User: The target is ribulose-phosphate 3-epimerase from Bacillota: MIRVSPSILAADILRLGEELDSVIGAGLLNVHVDIMDGRFVPNISYGVAMANAIRRYGQLRFDCHLMIEEPERQLADFVATGPELITVHQEATRHLHRVVHRIKELNVRVGVSLNPATPVSTLKDILPDLDTVLIMTVNPGFGGQKFIASTLNKISELRSFAASLNPTLEIQVDGGIDISTGRQCVEHGANHLVVGAAFFNSTSRHAFAAELKSL
The starting design is a 71-residue minibinder: MPELTERQRAVLRRARRHDDPKYRRNVRFYERQLARELAAGASDAMIQQFIEILEDYVERFEEAQRYRDGQ

Modelled complex:
Amino acid sequence: MIRVSPSILAADILRLGEELDSVIGAGLLNVHVDIMDGRFVPNISYGVAMANAIRRYGQLRFDCHLMIEEPERQLADFVATGPELITVHQEATRHLHRVVHRIKELNVRVGVSLNPATPVSTLKDILPDLDTVLIMTVNPGFGGQKFIASTLNKISELRSFAASLNPTLEIQVDGGIDISTGRQCVEHGANHLVVGAAFFNSTSRHAFAAELKSL
Amino acid sequence: MPELTERQRAVLRRARRHDDPKYRRNVRFYERQLARELAAGASDAMIQQFIEILEDYVERFEEAQRYRDGQ
């Protein structure tokens, strides 16, 4: 099954309720919430208030992608917003094992993300403990960037490691995903597509989402 | 679970057939989320999507078990 989650980073904040309605209208029930602190990435996005707004909307599930330096300090605050998954960057902490197990103690599914240059092999010893790995297909910090094709090899390498170490692992991709790049990611072993501008700017969000889910 | 279809209930019964500790933790997570959505009056579409996600997880676990049993 291919899961599809629109990234709220690409939504029109002034019309957020309408944008969320359009996600449901597209036959999708999940959104991806990008949290950026201006230190791990050069931009600031939003925090717990945005995640709480998605919770209050109430008709969608969401995951929190924490592009936050030393994310351990804020895990409980983001858990309290009710996400189905919290994803932290491997590069953002010197204590990845501790962070992963803290999220599990808080009864939330746990993910780890990798920037384009970070090898998949850095995850070998933590992979059995994860529910999801997010392979960034752009450098994090801005929406609307172009897909980095060399990251496809990371997706297939990760799927290969997961075959023995964690065969139920979900592989998520985020950055420059459209029908063409999404197909390439699925062919390399991804099963969860995060889509930004390609979804929100499409002429038919329902048709776009349906095509992605069929890959 | 008076609001679930028979097909949806069959997925829940299938999910409960395995005792692997990591698997059971993840099934319990899905069951808690389903119970929360039912109590909140979630739409039929949200409930069905949730059941499909659980079913996919169960199928992937069972496939992985068959592969390991054949090794």
Where do they meet?

Reply: The binder's second helix lies against target Val108 and Arg109. Its third helix runs from target Leu29 and Asn30, past Met1 and Arg3, to the loop carrying Pro167 and Thr168. All structures and binding outcomes here are computational estimates, and none has been measured.

User: Compare each design with the incumbent, the best so far. With binder glutamine 49 to leucine, does it still hold onto the target as well?

Reply: No, it is predicted to hold on less well. Gln49, in the third helix, rests against target Leu29 and hydrogen-bonds to Asn30. Leucine cannot make that bond, a plausible cause, though the mutant cannot be placed reliably on the target.

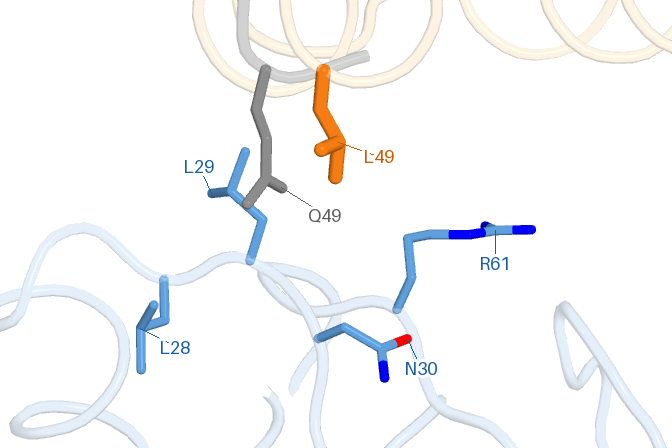
Glutamine 49 to leucine, with the old side chain gray, the new one orange, and target Leu29, Asn30 and Arg61 blue. In every panel, a dashed line is a polar contact in that particular model; some don't hold up in repeat predictions, and the text doesn't count them.

User: Does phenylalanine 29 to histidine give better affinity than the incumbent has?

Reply: No, poorer predicted affinity. Either ring, on the second helix, lies against target Val108 and Arg109, but the more polar histidine may suit their nonpolar parts less well. Binder Arg25 also comes near the similarly charged target Lys104.

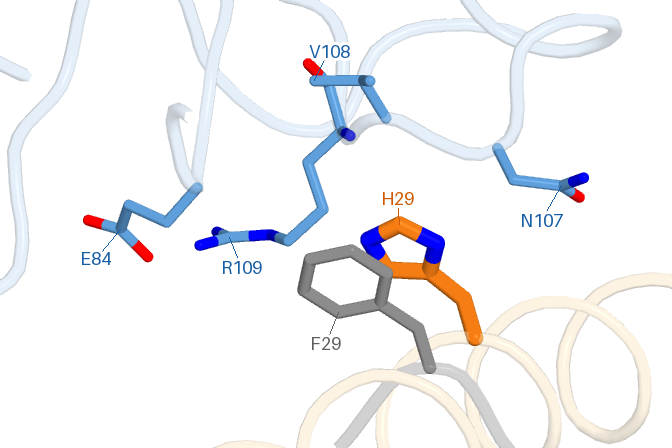
Phenylalanine 29 to histidine, beside target Val108 and Arg109.

User: Would tyrosine 57 to threonine help or hurt the interaction?

Reply: Neither, really, as modelled. The shorter side chain loses contact with target Thr168. Elsewhere, new hydrogen bonds from binder Asn26 and Tyr30 to target Arg109 and Glu84 may compensate. The incumbent stays.

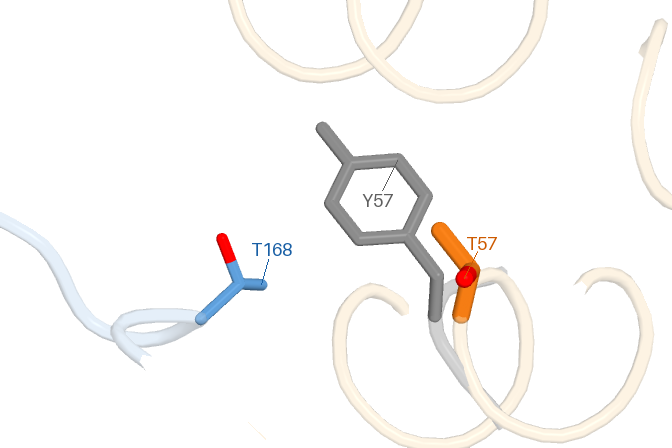
Tyrosine 57 to threonine, near target Thr168.

User: Would isoleucine 53 to glutamine, tyrosine 57 to glutamine and arginine 60 to threonine make the binder better?

Reply: Probably not; it looks worse. In the incumbent's third helix, Ile53 covers target Met1 and Arg3, while binder Tyr57 and Arg60 lean on target Thr168, the arginine also bonding to that loop's backbone. Stripping away this packing may be the cost, but the new pose is uncertain and no single mutation can be blamed.

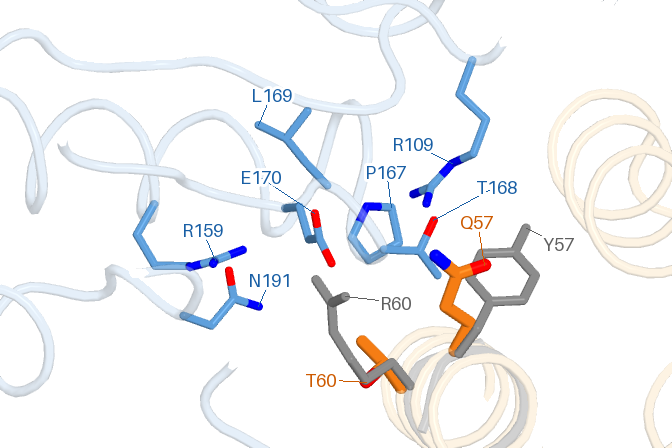
Arginine 60 to threonine and tyrosine 57 to glutamine, near target Arg159, Thr168 and Leu169.

User: With lysine 22 to methionine, tyrosine 30 to isoleucine and glutamine 49 to aspartate, does it hold on as well as before?

Reply: No, it is predicted to hold on far less well, with no dependable placement. Binder Lys22 normally hydrogen-bonds to target Asn166 and the Pro128 backbone, which methionine cannot do. Aspartate shortens and charges the side chain facing target Asn30, while binder Tyr30 only grazes target Arg109 to begin with. Lost hydrogen bonds may explain it, but the three effects are inseparable.

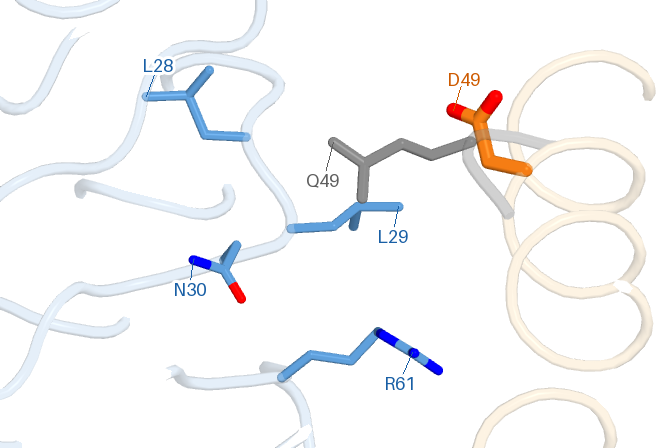
Glutamine 49 to aspartate, near target Leu29, Asn30 and Arg61.

User: Do arginine 25 to alanine, phenylalanine 50 to tryptophan and isoleucine 53 to valine give better affinity?

Reply: No, about equal computed affinity. Position 25 has no lasting contact either way. Trp50 settles against target Arg61 and Glu84, where phenylalanine hardly reaches, but binder Val53 gives up target Met1 and Arg3. Gain and loss may cancel, and the starting design remains the incumbent.

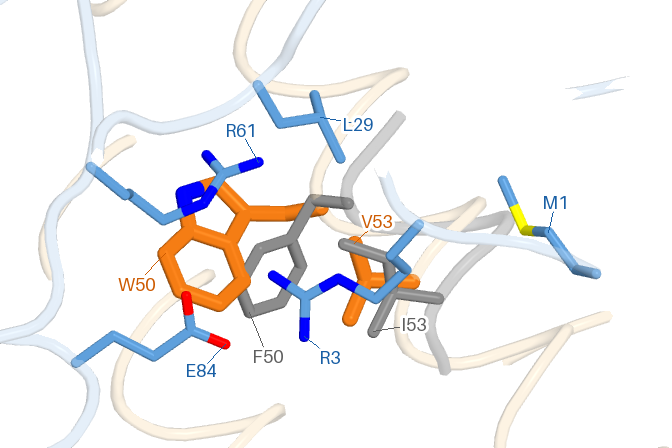
Isoleucine 53 to valine and phenylalanine 50 to tryptophan, with target Met1, Arg3, Arg61 and Glu84.

User: Would asparagine 26 to threonine, phenylalanine 50 to arginine and isoleucine 53 to tryptophan help or hurt?

Reply: Help, by a large predicted margin, making this the new incumbent. Binder Arg50 replaces a glancing contact with hydrogen bonds to target Asn30 and the Leu29 backbone, and lies along Arg61 despite their shared charge. Binder Trp53 offers target Met1 and Arg3 a broader surface, while position 26 still makes only light contact. The pose shifts, and the second helix gains hydrogen bonds. Fuller packing and added bonds probably contribute, but credit belongs to the set.

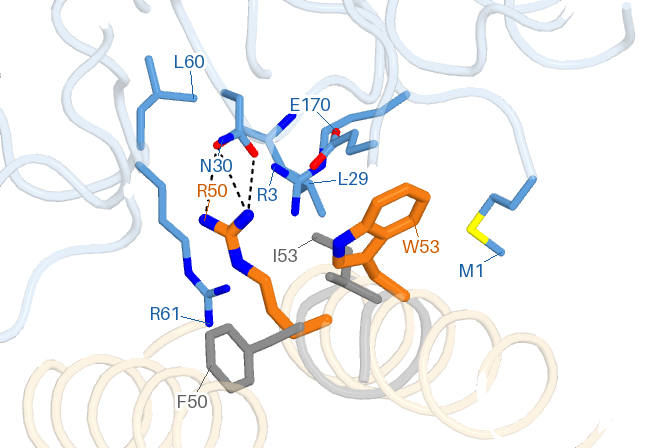
Isoleucine 53 to tryptophan and phenylalanine 50 to arginine, with target Met1, Arg3, Leu29, Asn30 and Arg61.

User: Would glutamate 37 to glutamine, arginine 50 to glutamine and alanine 64 to tyrosine improve on that?

Reply: Probably not; it looks worse. Neutralizing binder Glu37 removes its salt bridge to target Arg61. Binder Gln50 bonds to that arginine but lets go of target Leu29 and Asn30, while position 64 keeps touching target Pro167. The losses at 37 and 50 are plausible causes, though neither is isolated.

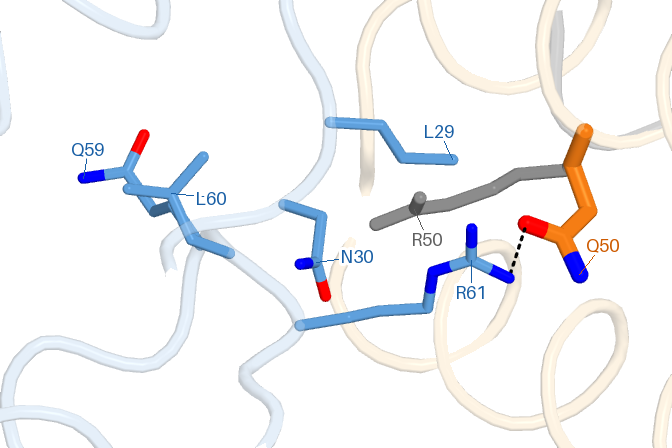
Arginine 50 to glutamine, near target Leu29, Asn30 and Arg61.

User: With arginine 68 to lysine, does the binder still hold on as well?

Reply: Yes, just as well in the prediction. Near the third helix's end, Arg68 merely brushes target Pro167 and lysine makes no regular contact, so little seems at stake. The incumbent stays.

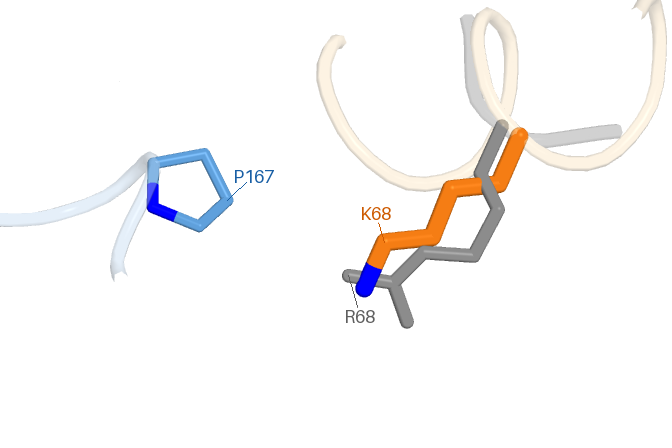
Arginine 68 to lysine, near target Pro167.

User: Does arginine 25 to glutamate give better affinity?

Reply: Yes, better predicted affinity, and the mutation is kept. In the incumbent's second helix, Arg25 lies against target Lys104, bonds to the Val108 backbone and pairs with Asp131. Glutamate gives those up and only skims target Lys104. A negative charge may suit that lysine better, but the direct contacts do not fully explain the gain. Elsewhere, binder Tyr30 and Met46 pick up contacts with target Arg3 and Arg61.

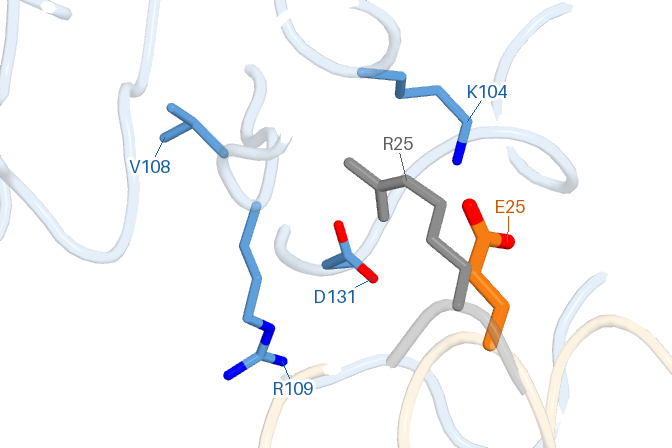
Arginine 25 to glutamate, with target Lys104, Val108 and Asp131.

User: Would glutamine 33 to arginine help or hurt?

Reply: Hurt, and badly, by prediction. Binder Gln33 hydrogen-bonds to target Glu84, whereas the longer arginine reaches the backbone of target Gly82 and Pro83. The binder shifts, losing its Glu37 salt bridge to target Arg61 and its Tyr30 bond to target Arg3. Accommodating arginine seems to cost more than its new bonds return.

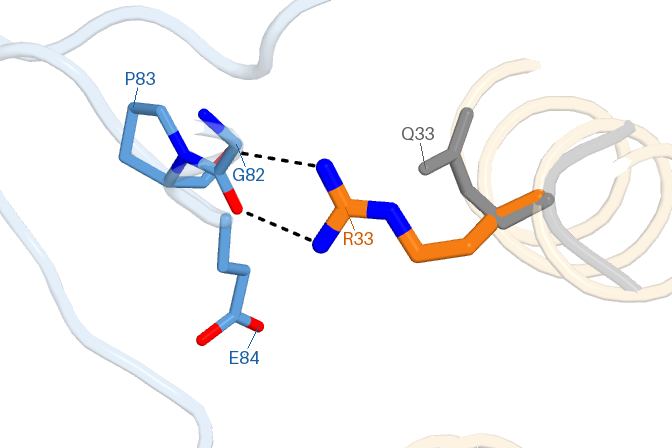
Glutamine 33 to arginine, with the old binder laid onto the new pose, beside target Gly82, Pro83 and Glu84.

User: Would arginine 60 to lysine make the binder better?

Reply: Probably, yes, and this becomes the incumbent. Binder Arg60 bonds to the backbone of target Thr168 but sits near the positive Arg3. Lysine, though also positive, avoids that close approach and only lightly touches target Met1, Thr168 and Asn191. Reduced repulsion may help, as may gains elsewhere: binder Glu25 pairs with target Lys104, and binder Gln49 and the Met46 backbone bond to target Arg61.

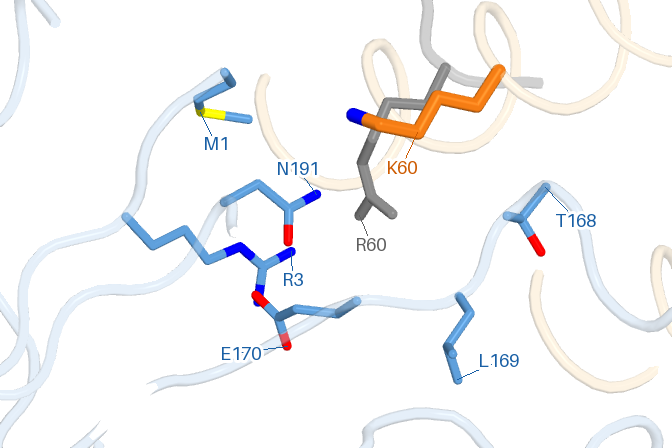
Arginine 60 to lysine, with target Met1, Arg3, Thr168 and Asn191.

User: With methionine 46 to asparagine, does it hold on as well as before?

Reply: No, it is expected to hold on far less well. Met46, in the third helix, nestles among target Leu29, Gln59, Leu60 and Arg61. Short, polar asparagine scarcely reaches target Leu29, and binder Gln49 loses its hydrogen bonds too. This patch appears to need a long, nonpolar side chain.

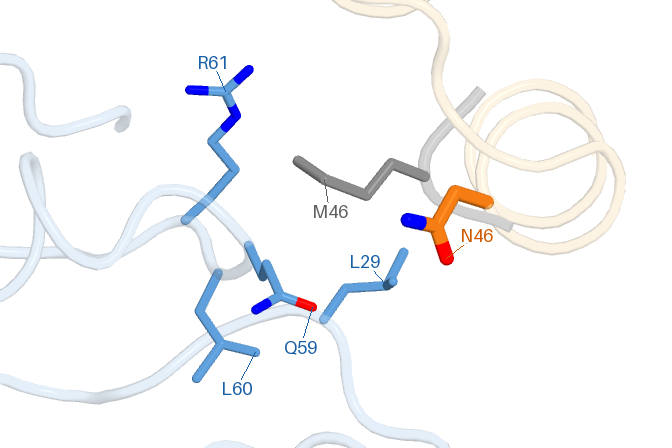
Methionine 46 to asparagine, with target Leu29, Gln59, Leu60 and Arg61.

User: Does glutamine 49 to phenylalanine give better affinity?

Reply: No, poorer modelled affinity. The ring still lies on target Leu29 but cannot replace glutamine's hydrogen bonds to Asn30 and Arg61. Together with the leucine result, this suggests that nonpolar contact alone is insufficient here.

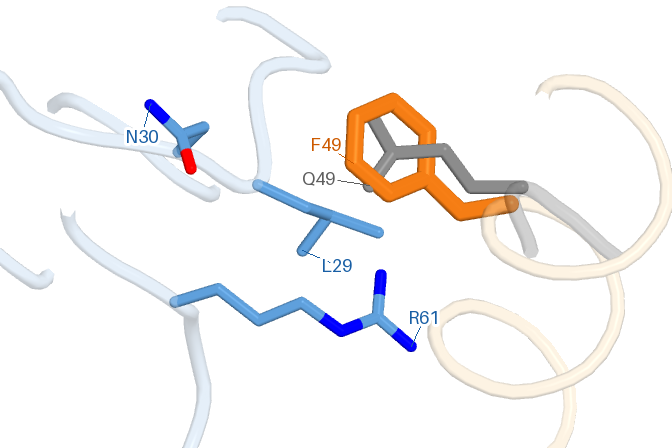
Glutamine 49 to phenylalanine, beside target Leu29, Asn30 and Arg61.

User: Would alanine 45 to glutamate help or hurt?

Reply: Neither, really, in the prediction. Both side chains only graze target Leu29 from the third helix, so the added charge probably finds no partner. The incumbent keeps alanine.

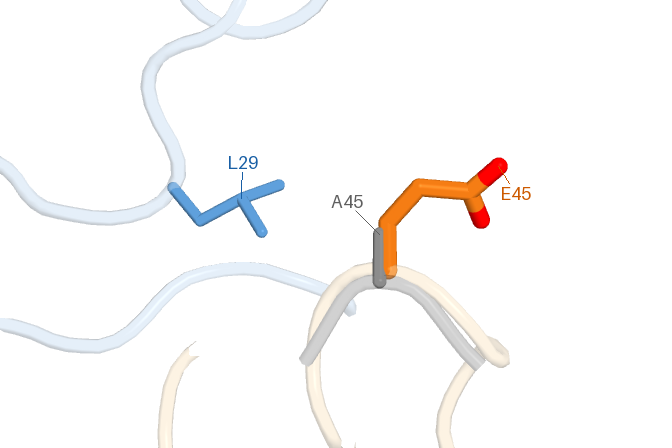
Alanine 45 to glutamate, near target Leu29.

User: Would arginine 32 to threonine make the binder better?

Reply: Probably not; it looks unchanged. On the second helix, Arg32 makes faint contact with target Asn107, which threonine loses at no apparent cost. The incumbent stays.

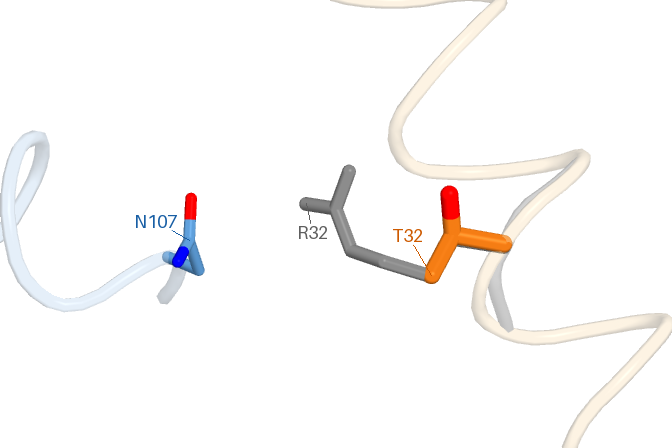
Arginine 32 to threonine, near target Asn107.

User: Which design is best overall?

Reply: The predictions favor this sequence: MPELTERQRAVLRRARRHDDPKYRETVRFYERQLARELAAGASDAMIQQRIEWLEDYVEKFEEAQRYRDGQ
It carries arginine 25 to glutamate, asparagine 26 to threonine, phenylalanine 50 to arginine, isoleucine 53 to tryptophan and arginine 60 to lysine. It ranks far above the start, with a confidently predicted interface.

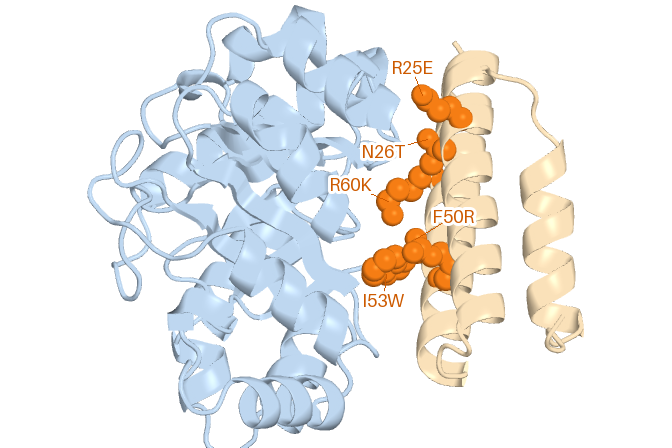
The whole final complex, with the target pale blue, the binder pale orange and side chains that differ from the start as orange spheres.

User: What does this target want from a binder?

Reply: On the third helix, the predictions favor a long, nonpolar Met46 against target Leu29 and Leu60, and a Gln49 amide bonding to target Asn30 and Arg61. They also favor binder Arg50 and Trp53, introduced together with Thr26. In the final model, that arginine pairs with target Glu84, and the broad tryptophan ring spans target Arg3, Asn30, Arg61 and Glu84.

On the second helix, they favor aromatic Phe29 against target Arg109, acidic Glu25 facing target Lys104 and, less certainly, acidic Glu37 facing target Arg61.

They disfavor arginine at binder positions 25, 33 and 60, more polar replacements at 29 and 46, and nonpolar ones at 49. Peripheral positions 32, 45 and 68 tolerate the mutations tried, with no predicted gain.